Target, a methylated-DNA--protein-cysteine methyltransferase from Alteromonadales: MNKNEKIQYIARLIPSGKVATYGQVADLAGFPNGARMVGRALAAAPEGSQIPWHRIINSQGKISLPKDSNAYREQMERLRSEGVIITNGKIKMSEYCWHPDSATLILSIPF

Starting binder, a nanobody: DVQLVESGGGLVQPGGSLRLSCAASESIFGIPAMAWYRQGPGEQRELVAVILNSGLPGYADSVKGRFTISRDNAKNMVYLLMSNLRPEDTAVYYCNRKNGSPWGQGTQVTVSS

Folding the sequences together gives this model.
């Protein structure tokens, strides 16, 4: 697997109704300080790959996309359809942040 | 070809501790995941612990809380600190990049009364 494929694999593990930060995804993929790599990997995803990019947000619990963009609205709609409450563009991370048992998860990753 | 040399094994009593070392012939700097595996008598090789380049560790349930994996990228070393050892930990221990080949000779750990 290349770098983008590894990041895309980790993104697919985020459960419906939960969110993860760009840094969290990078760390689990084995790329320290790789939050920007996550953004690029999501943009490079193959057409039709069904990667849940909408579940990835910034460390402040906010959607990083421009608020006037179609992509921002789509991310909001997808998260809300999964039961995530978004108030003034912000997600309550104490409730919605993905907290896997990383010690067990890391063993199950195929890379 | 990367060569891996495991060391630090031996005979210990139950409850004892050992520190395994793995020396790589080439840089492990930038390898996303390094790992320790073990193979008991008549068993298949099993994954025991993983250390990501980000510093996040992973452990099999059977060793969680007793084993600690670490890596020193500058020295091309991976370590496994084993504590509170049990007879079922008896195995040949191998290090590698996760899902990598080839394998070194491993280091024997024997836990016996």
């Amino acid at each position: 697997m290349n770098k983008n494929e590894k990041i895309q694999y980790i993104a697919r593990l985020i459960p419906s109704g939960k969110v993860a930060t760009y840094g969290q995804v990078a760390d689990l993929a084995g790329f320290p300080n790789g939050a920007r790599m996550v953004g690029r990997a999501l943009a490079a995803a193959p057409e039709g790959s069904q990667i849940p990019w909408h579940r990835i947000i910034n460390s402040q619990g906010k959607i990083s996309l421009p608020k006037d963009s179609n992509a921002y609205r789509e991310q909001m709609e997808r998260l809300r359809s999964e039961g995530v409450i978004i108030t003034n563009g912000k997600i309550k991370m104490s409730e919605y942040c993905w907290h896997p048992d990383s010690a067990t998860l890391i063993l199950s990753i195929p890379f | 070809d990367v060569q891996l040399v495991e060391s630090g094994g031996g005979l210990v009593q139950p409850g004892g501790s050992l520190r395994l070392s793995c020396a790589a012939s080439e840089s492990i700097f930038g390898i996303p995941a390094m790992a320790w595996y073990r193979q008991g008598p008549g068993e298949q090789r099993e994954l025991v612990a993983v250390i990501l380049n980000s510093g996040l560790p992973g452990y099999a349930d059977s060793v969680k809380g007793r084993f600690t994996i670490s890596r020193d990228n500058a020295k091309n070393m991976v370590y496994l600190l084993m504590s509170n050892l049990r007879p079922e930990d008896t195995a040949v221990y191998y290090c590698n990049r996760k899902n990598g080949s080839p394998w070194g000779q491993g280091t024997q750990v024997t836990v016996s009364s």

Proteins of this family are named for DNA repair, in which a methyl group is moved from damaged DNA onto a cysteine of the protein. The sequence used here may be a single domain of the whole. Residues in both chains were numbered sequentially, so the nanobody positions do not follow an antibody numbering scheme.

The nanobody sat against two neighbouring stretches of the target. One ran from D27 and L28, at the end of a helix, into the loop residues G30, F31 and P32. The other was the C-terminal segment, where S102, A103, I106 and L107 lay in a helix and I109, P110 and F111 in the loop after it. The surface was therefore largely hydrophobic, with an acidic residue at D27 and exposed backbone near the C-terminus.

In the starting design, the second complementarity-determining loop (CDR2) supplied most of the nonpolar contact. Binder V50 rested on target I106 and L107, binder L52 on L28 and I106, and binder L56 on D27, L28 and I106. The side chain of binder S54 hydrogen-bonded to the backbone of D27. From CDR3, the side chain of binder K98 hydrogen-bonded to the backbone of I106, L107, I109 and F111, while that of N99 reached the backbone of P110. Framework residue K64 formed a salt bridge with target D101.

The structures and the verdicts on binding below were all computed from models; none was measured in an experiment. In each round, substitutions were made in the best design found so far, called the current lead, and the result was compared with it.

**Round 1: G30S**

The first substitution replaced glycine with serine at binder position 30, in CDR1. G30 had no lasting contact with the target. The variant scored above the current lead, was predicted to be the stronger binder, and became the new lead. S30 made no lasting contact either, and elsewhere K98 lost its hydrogen bond to the backbone of target L107. The contacts therefore do not explain the gain. An effect on the loop itself is possible, but the model does not show one.

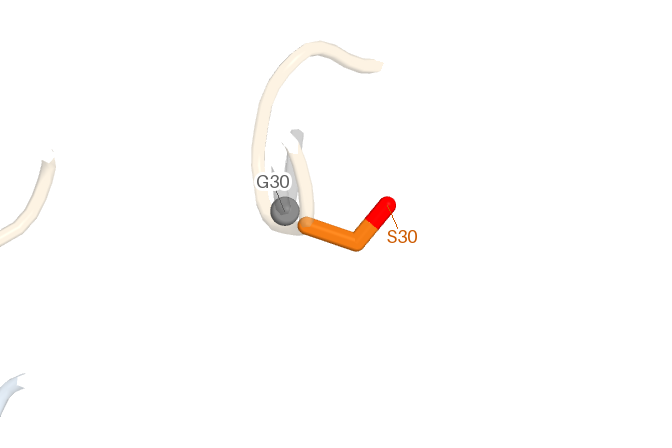
G30S in CDR1, with the old side chain in gray and the new one in orange; target residues are blue in these close-ups, but none lies near enough to be drawn here. In every panel, a dashed line is a polar contact in that particular model; some don't hold up in repeat predictions, and the text doesn't count them.

**Round 2: P57I**

Position 57 lies in CDR2, where the binder's proline made only slight contact with target S102, A103 and I106. Isoleucine took its place. The predicted effect was positive, and P57I was carried forward alongside G30S. I57 itself touched A103 and I106 only lightly. Around it, binder P32 now met target F31, and binder A33 and L52 both reached F111. These contacts came at a price: Y59 lost its backbone pairing with A103, and K64 lost its salt bridge with D101 and its hydrogen bond to T104. A plausible reading is that added nonpolar contact outweighed the lost polar links.

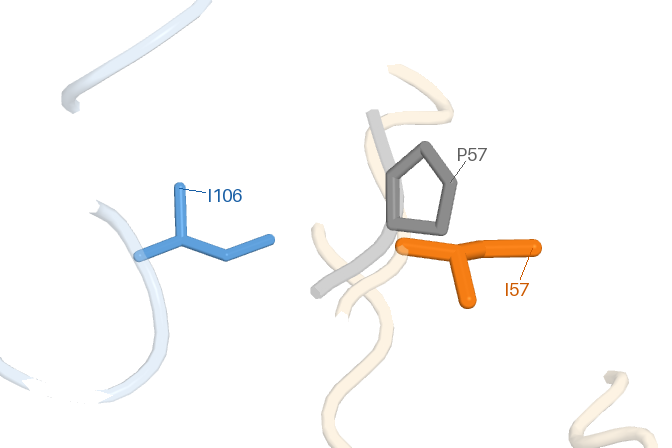
P57I in CDR2, beside target I106.

**Round 3: V50F**

Binder V50, also in CDR2, rested on target L107 in the current lead. Phenylalanine was substituted for it. The variant scored far below the lead and was set aside. The model gave no reliable placement of the nanobody, so no new contacts can be described. Phenylalanine is much larger than valine, and the likely problem was too much bulk at a closely packed position.

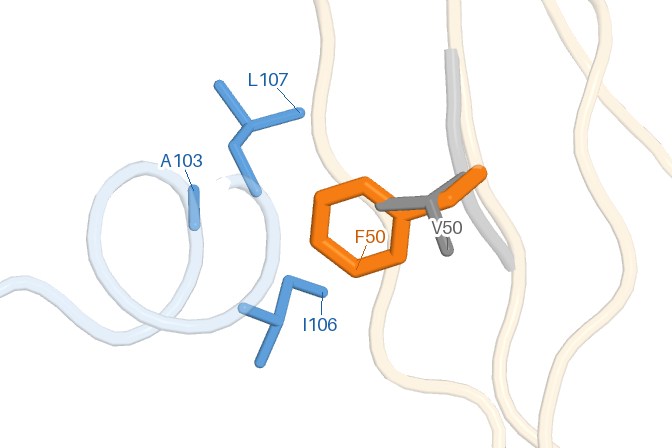
V50F laid onto the earlier design's pose, near target A103, I106 and L107.

**Round 4: S54T**

The side chain of binder S54 hydrogen-bonded to the backbone of target D27 and lay against D27 and G30. Threonine, which keeps the hydroxyl and adds a methyl group, replaced it. The change was predicted to be neutral, and the lead stayed as it was. T54 preserved the hydrogen bond and extended its contact to F31 and P32, while neighbouring L56 exchanged contact with D27 for contact with S102. The retained hydroxyl probably explains why the substitution was tolerated.

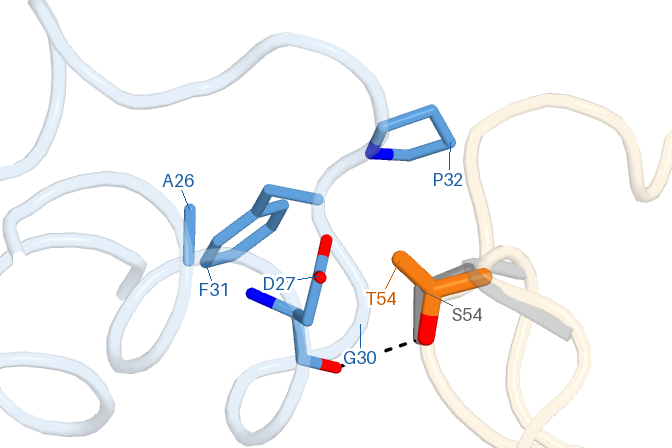
S54T in CDR2, with target A26, D27, G30, F31 and P32.

**Round 5: K98D**

In CDR3, the side chain of binder K98 hydrogen-bonded to the backbone of target L107 and I109 and lay along L107 and F111. Aspartate replaced this long, positively charged residue with a short, negatively charged one. The variant was expected to be a much weaker binder and was not kept. No dependable pose emerged, so the fate of each contact is unknown. The reversed charge and shorter reach both offer a reasonable explanation.

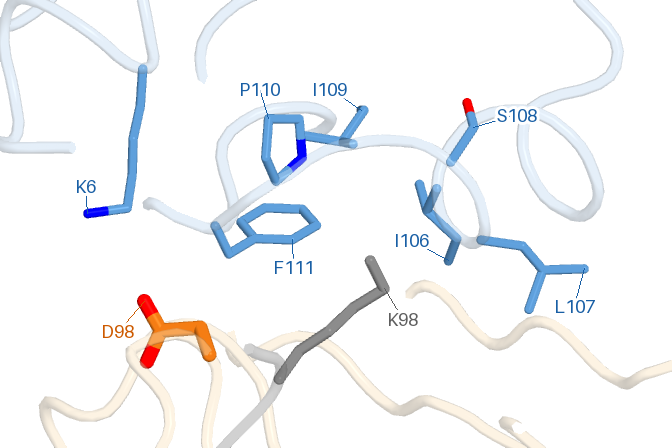
K98D laid onto the earlier design's pose, with target K6, I106, L107, S108, I109, P110 and F111.

**Round 6: I57V**

The isoleucine gained at position 57 was next replaced by valine, a similar side chain with one fewer carbon. I57 had touched target A103 and I106 lightly. The variant scored below the current lead, which kept its isoleucine. V57 touched the same two residues just as lightly, and the only other recorded change was the loss of a hydrogen bond from the side chain of N99 to the backbone of F111. The slightly smaller nonpolar surface may have contributed, but the contacts give only a partial account.

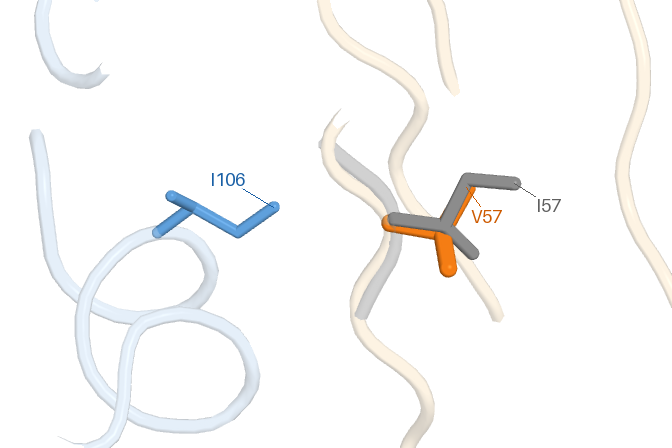
I57V in CDR2, beside target I106.

**Round 7: A33S**

Binder A33, in CDR1, lay against target F111. Serine added a hydroxyl there with little change in size. The predicted effect was neutral, and alanine remained in the lead. S33 met F111 more loosely, and L52 lost its own contact with that residue. In CDR3, K98 gained a hydrogen bond to the backbone of I106 but no longer lay against L107, while N99 moved its hydrogen bond from the backbone of F111 to that of P110. These small gains and losses may roughly have cancelled.

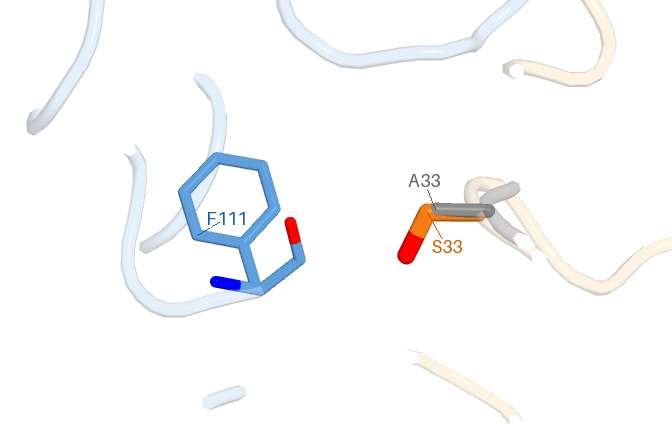
A33S in CDR1, facing target F111.

**Round 8: S54L**

Position 54 was changed again, this time from serine to leucine. As before, S54 hydrogen-bonded through its side chain to the backbone of target D27 and rested on D27 and G30. The substitution was predicted to be strongly deleterious and was rejected. The model could not place the variant with confidence. Leucine is bulkier and has no hydroxyl, so it could not replace the hydrogen bond that threonine had preserved; that loss is a likely part of the cause.

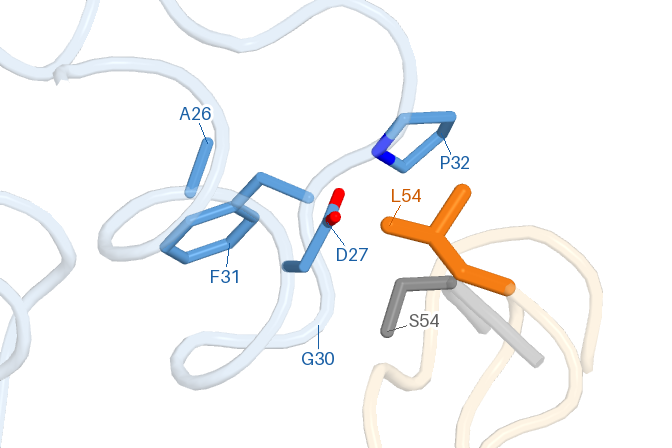
S54L in CDR2, with target A26, D27, G30, F31 and P32.

**Round 9: L52I**

Binder L52 had one of the broadest nonpolar contacts in the lead, touching target L28, G30, I106 and F111. Isoleucine replaced it, with the same number of carbons but a different branching pattern. Despite that similarity, the variant scored far below the lead, and leucine was retained. I52 still met I106 and F111 but lost L28 and G30, and binder P32 lost its contact with target F31. The altered side-chain shape probably suited this part of the surface less well.

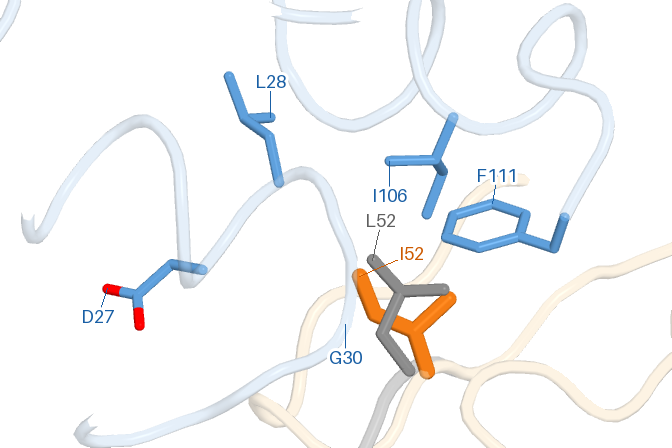
L52I in CDR2, with target D27, L28, G30, I106 and F111.

**Round 10: P32A/I57A**

Two substitutions were made together, each to alanine. Binder P32, in CDR1, had rested on target G30 and F31, and I57 had lightly touched A103 and I106. The pair was expected to be a much weaker binder, and neither change was carried forward. A32 kept only loose contact with K6, A29 and G30, and A57 brushed S102, A103 and I106. Binder S54 gained contact with target P32, and K64 and K98 each gained a hydrogen bond, but A33 and L52 lost F111 and K98 lost L107. Reduced nonpolar surface is a fair explanation for the pair, although the share due to each substitution remains unknown.

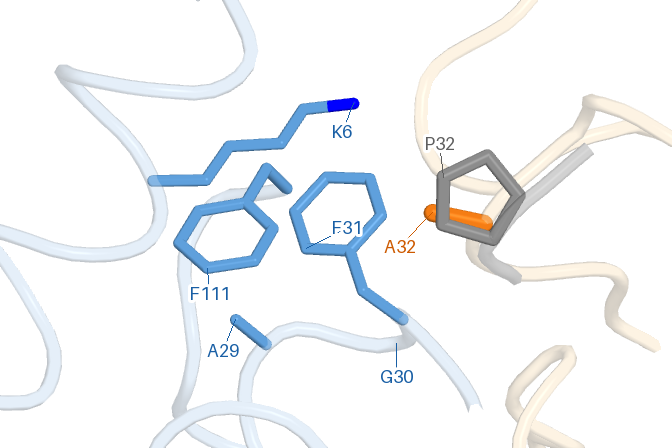
P32A in CDR1, with target K6, A29, G30, F31 and F111.

**Round 11: I57L/K98Y**

This round joined leucine at position 57 to tyrosine at position 98. I57 had touched target A103 and I106 lightly; the side chain of K98 had hydrogen-bonded to the backbone of L107 and I109 and lain against L107 and F111. The combination scored far below the current lead and was dropped. Yet L57 still touched A103 and I106, adding S102, and Y98 kept both hydrogen bonds while losing only its contact with the L107 side of the surface. The contacts changed too little to account for so large a drop. Loss of the lysine's positive charge may have mattered, but the pairing does not isolate it.

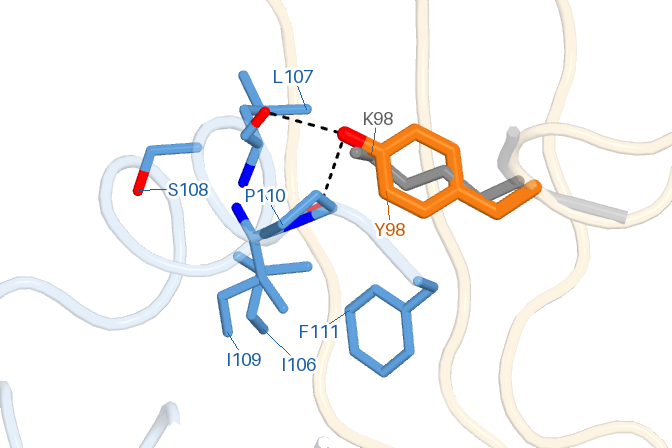
K98Y in CDR3, with target I106, L107, S108, I109, P110 and F111.

**Round 12: F29E/L56I**

Glutamate replaced binder F29 in CDR1, and isoleucine replaced L56 in CDR2. F29 had no lasting contact with the target, whereas L56 rested on D27 and L28. Together the two substitutions were predicted to be beneficial, and both entered the new lead. E29 still made no lasting contact, while I56 kept D27 and L28 and added S102 and I106. The wider contact at position 56 is a plausible source of the gain, but the two changes were not separated, so a contribution from E29 cannot be excluded.

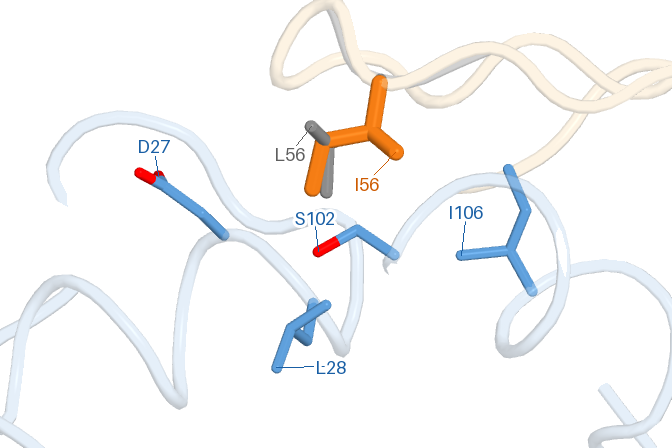
L56I in CDR2, with target D27, L28, S102 and I106.

**Round 13: P32D/I56N**

Aspartate at position 32 was combined with asparagine at position 56. Binder P32 had rested on target G30 and F31, and I56 on D27, L28, S102 and I106. The pair was expected to be a far weaker binder, and the lead was unchanged. D32 formed a salt bridge with target K6, but N56 retained only I106. One new charged contact apparently did not make up for polar side chains at two positions that had made nonpolar contact. How much each substitution cost cannot be told.

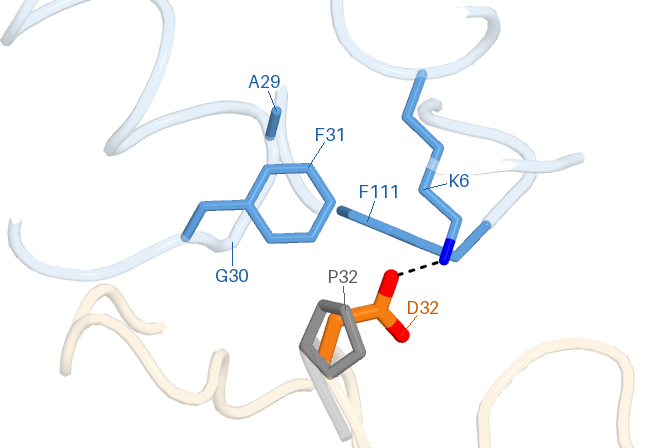
P32D in CDR1, with target K6, A29, G30, F31 and F111.

**Round 14: N99S**

In the current lead, binder N99 of CDR3 lay against target P110. Serine, a smaller polar residue, was substituted. The effect was predicted to be neutral, and asparagine stayed in the lead. S99 touched P110 and F111 only loosely. Since the weaker contact carried no visible penalty, the asparagine side chain probably contributed little here.

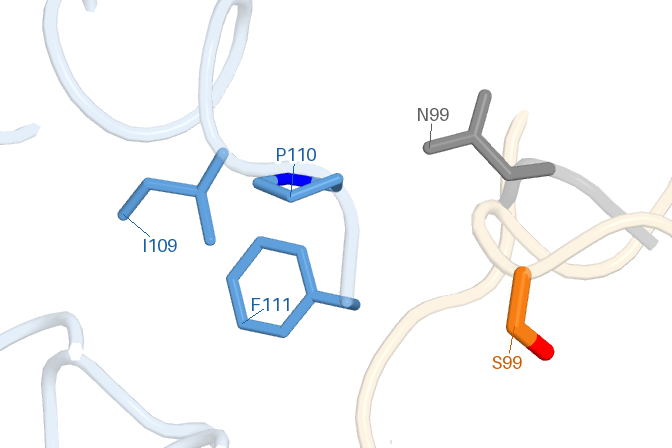
N99S in CDR3, with target I109, P110 and F111.

**Round 15: P32W/K98Y**

Tryptophan at position 32 was paired with tyrosine at position 98. Binder P32 had met target G30 and F31; K98 had lain against L107 and F111, with its side chain hydrogen-bonded to the backbone of I109. The double variant scored far below the lead and was discarded. The nanobody settled in a different pose, in which W32 covered D27, L28, S102 and I106, while Y98 lay against G30 and I106 and hydrogen-bonded to the backbone of L28. Two large aromatic residues may have favoured the shift, but neither can be singled out.

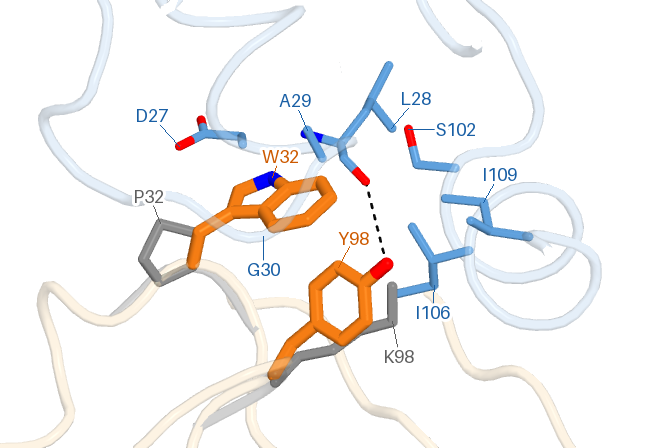
P32W and K98Y, with the old binder laid onto the new pose, near target D27, L28, A29, G30, S102, I106 and I109.

**Round 16: K98W**

Tryptophan then replaced K98 alone. The lysine had rested on target L107 and F111 and hydrogen-bonded through its side chain to the backbone of I109. The predicted effect was strongly negative, and lysine was kept. W98 still hydrogen-bonded to the backbone of I109 and lay against F111, but it exchanged L107 for I106, and binder I56 lost S102. Aromatic contact evidently did not compensate in the model; the missing positive charge is a possible reason.

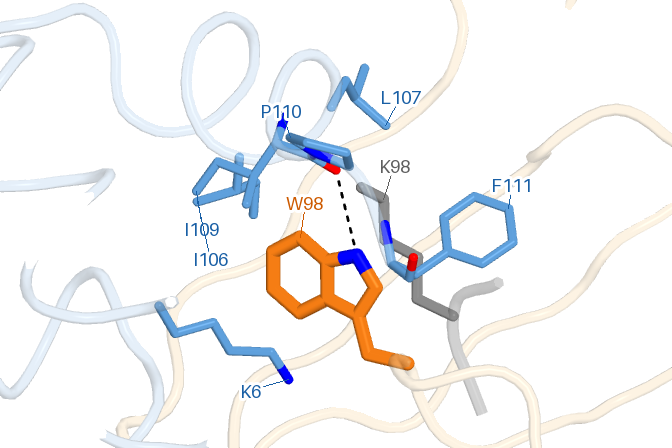
K98W in CDR3, with target K6, I106, L107, I109, P110 and F111.

**Round 17: G58F**

Binder G58, at the end of CDR2, touched target A103, I106 and L107 only lightly. Phenylalanine replaced it, adding a large aromatic side chain where there had been none. The variant was expected to be a much weaker binder and was not adopted. F58 pressed more fully on the same three residues, and binder P32 reached F111, but framework residue L47 lost its contact with L107. The extra bulk probably disturbed the neighbouring fit, so more contact at one position did not mean a better interface.

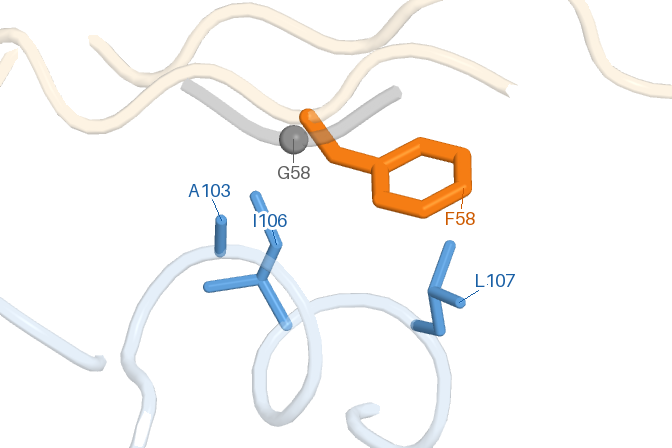
G58F in CDR2, with target A103, I106 and L107.

**Round 18: I56M**

Methionine replaced the isoleucine at position 56, which had rested on target D27, L28, S102 and I106. The variant scored below the current lead, and isoleucine was retained. M56 held on to D27, L28 and S102 but lost I106. That missing nonpolar contact offers a simple, if partial, explanation.

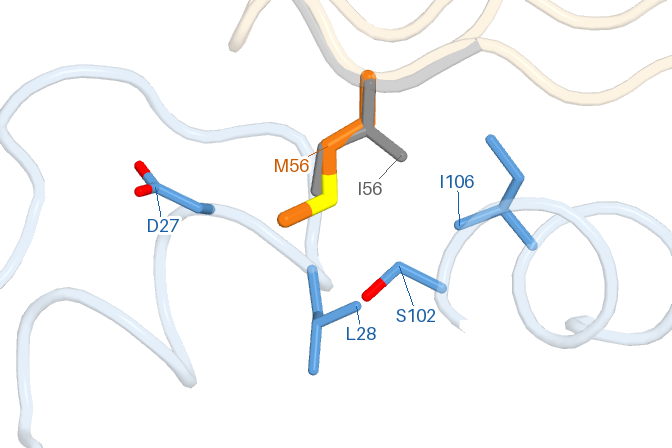
I56M in CDR2, with target D27, L28, S102 and I106.

**The final design and what the site favored**

The last lead was the best design overall, combining G30S, P57I, F29E and L56I: DVQLVESGGGLVQPGGSLRLSCAASESIESIPAMAWYRQGPGEQRELVAVILNSGIIGYADSVKGRFTISRDNAKNMVYLLMSNLRPEDTAVYYCNRKNGSPWGQGTQVTVSS

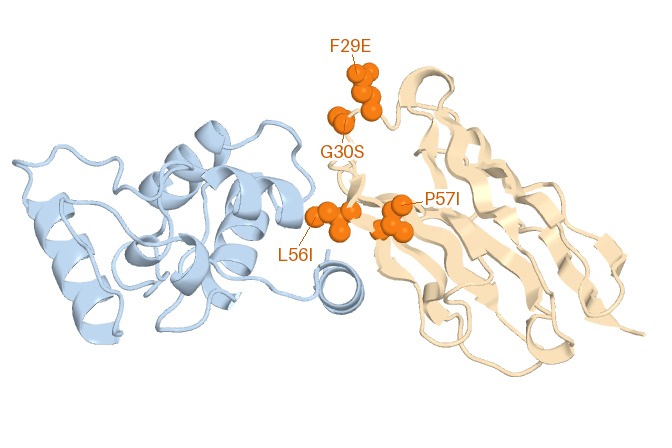
The whole final complex, with the target in pale blue, the binder in pale orange and the side chains that differ from the start shown as orange spheres.

This design scored far above the starting nanobody, and its modelled interface was confident. That remains a prediction, and whether it binds is unknown.

The predictions favored a compact, nonpolar CDR2 set against target L28, I106 and L107. Valine suited position 50, where phenylalanine was strongly disfavored, and leucine suited position 52, where even isoleucine was costly. Isoleucine was the best choice seen at 56: methionine scored lower, although the original gain from leucine came together with F29E. At 57, isoleucine scored above both proline and valine, despite its light contact. Position 58 favored glycine over phenylalanine.

Polar contacts mattered at particular points. Position 54 called for a small side chain with a hydroxyl: serine and threonine were equivalent, and both hydrogen-bonded to the backbone of D27, whereas leucine fared far worse. Position 98 favored lysine, which lay along the C-terminal segment and hydrogen-bonded to its backbone. Aspartate and tryptophan each failed to replace it, and both pairs containing tyrosine scored far lower, even where hydrogen bonds survived.

Proline at 32 looked useful against target G30 and F31, but its replacements were tried only in pairs, so its own value is uncertain. Positions 33 and 99 were more forgiving, each accepting serine without a predicted penalty. The gain from G30S, which touched nothing on the target, is a reminder that contacts do not explain every result.

For a binder at this site, the predictions therefore favor well-fitted aliphatic side chains in CDR2, a small hydroxyl residue facing D27 and a lysine along the C-terminal segment. They advise against large aromatic residues at 50, 58 and 98, against a negative charge at 98, and against judging a substitution by the amount of contact it adds.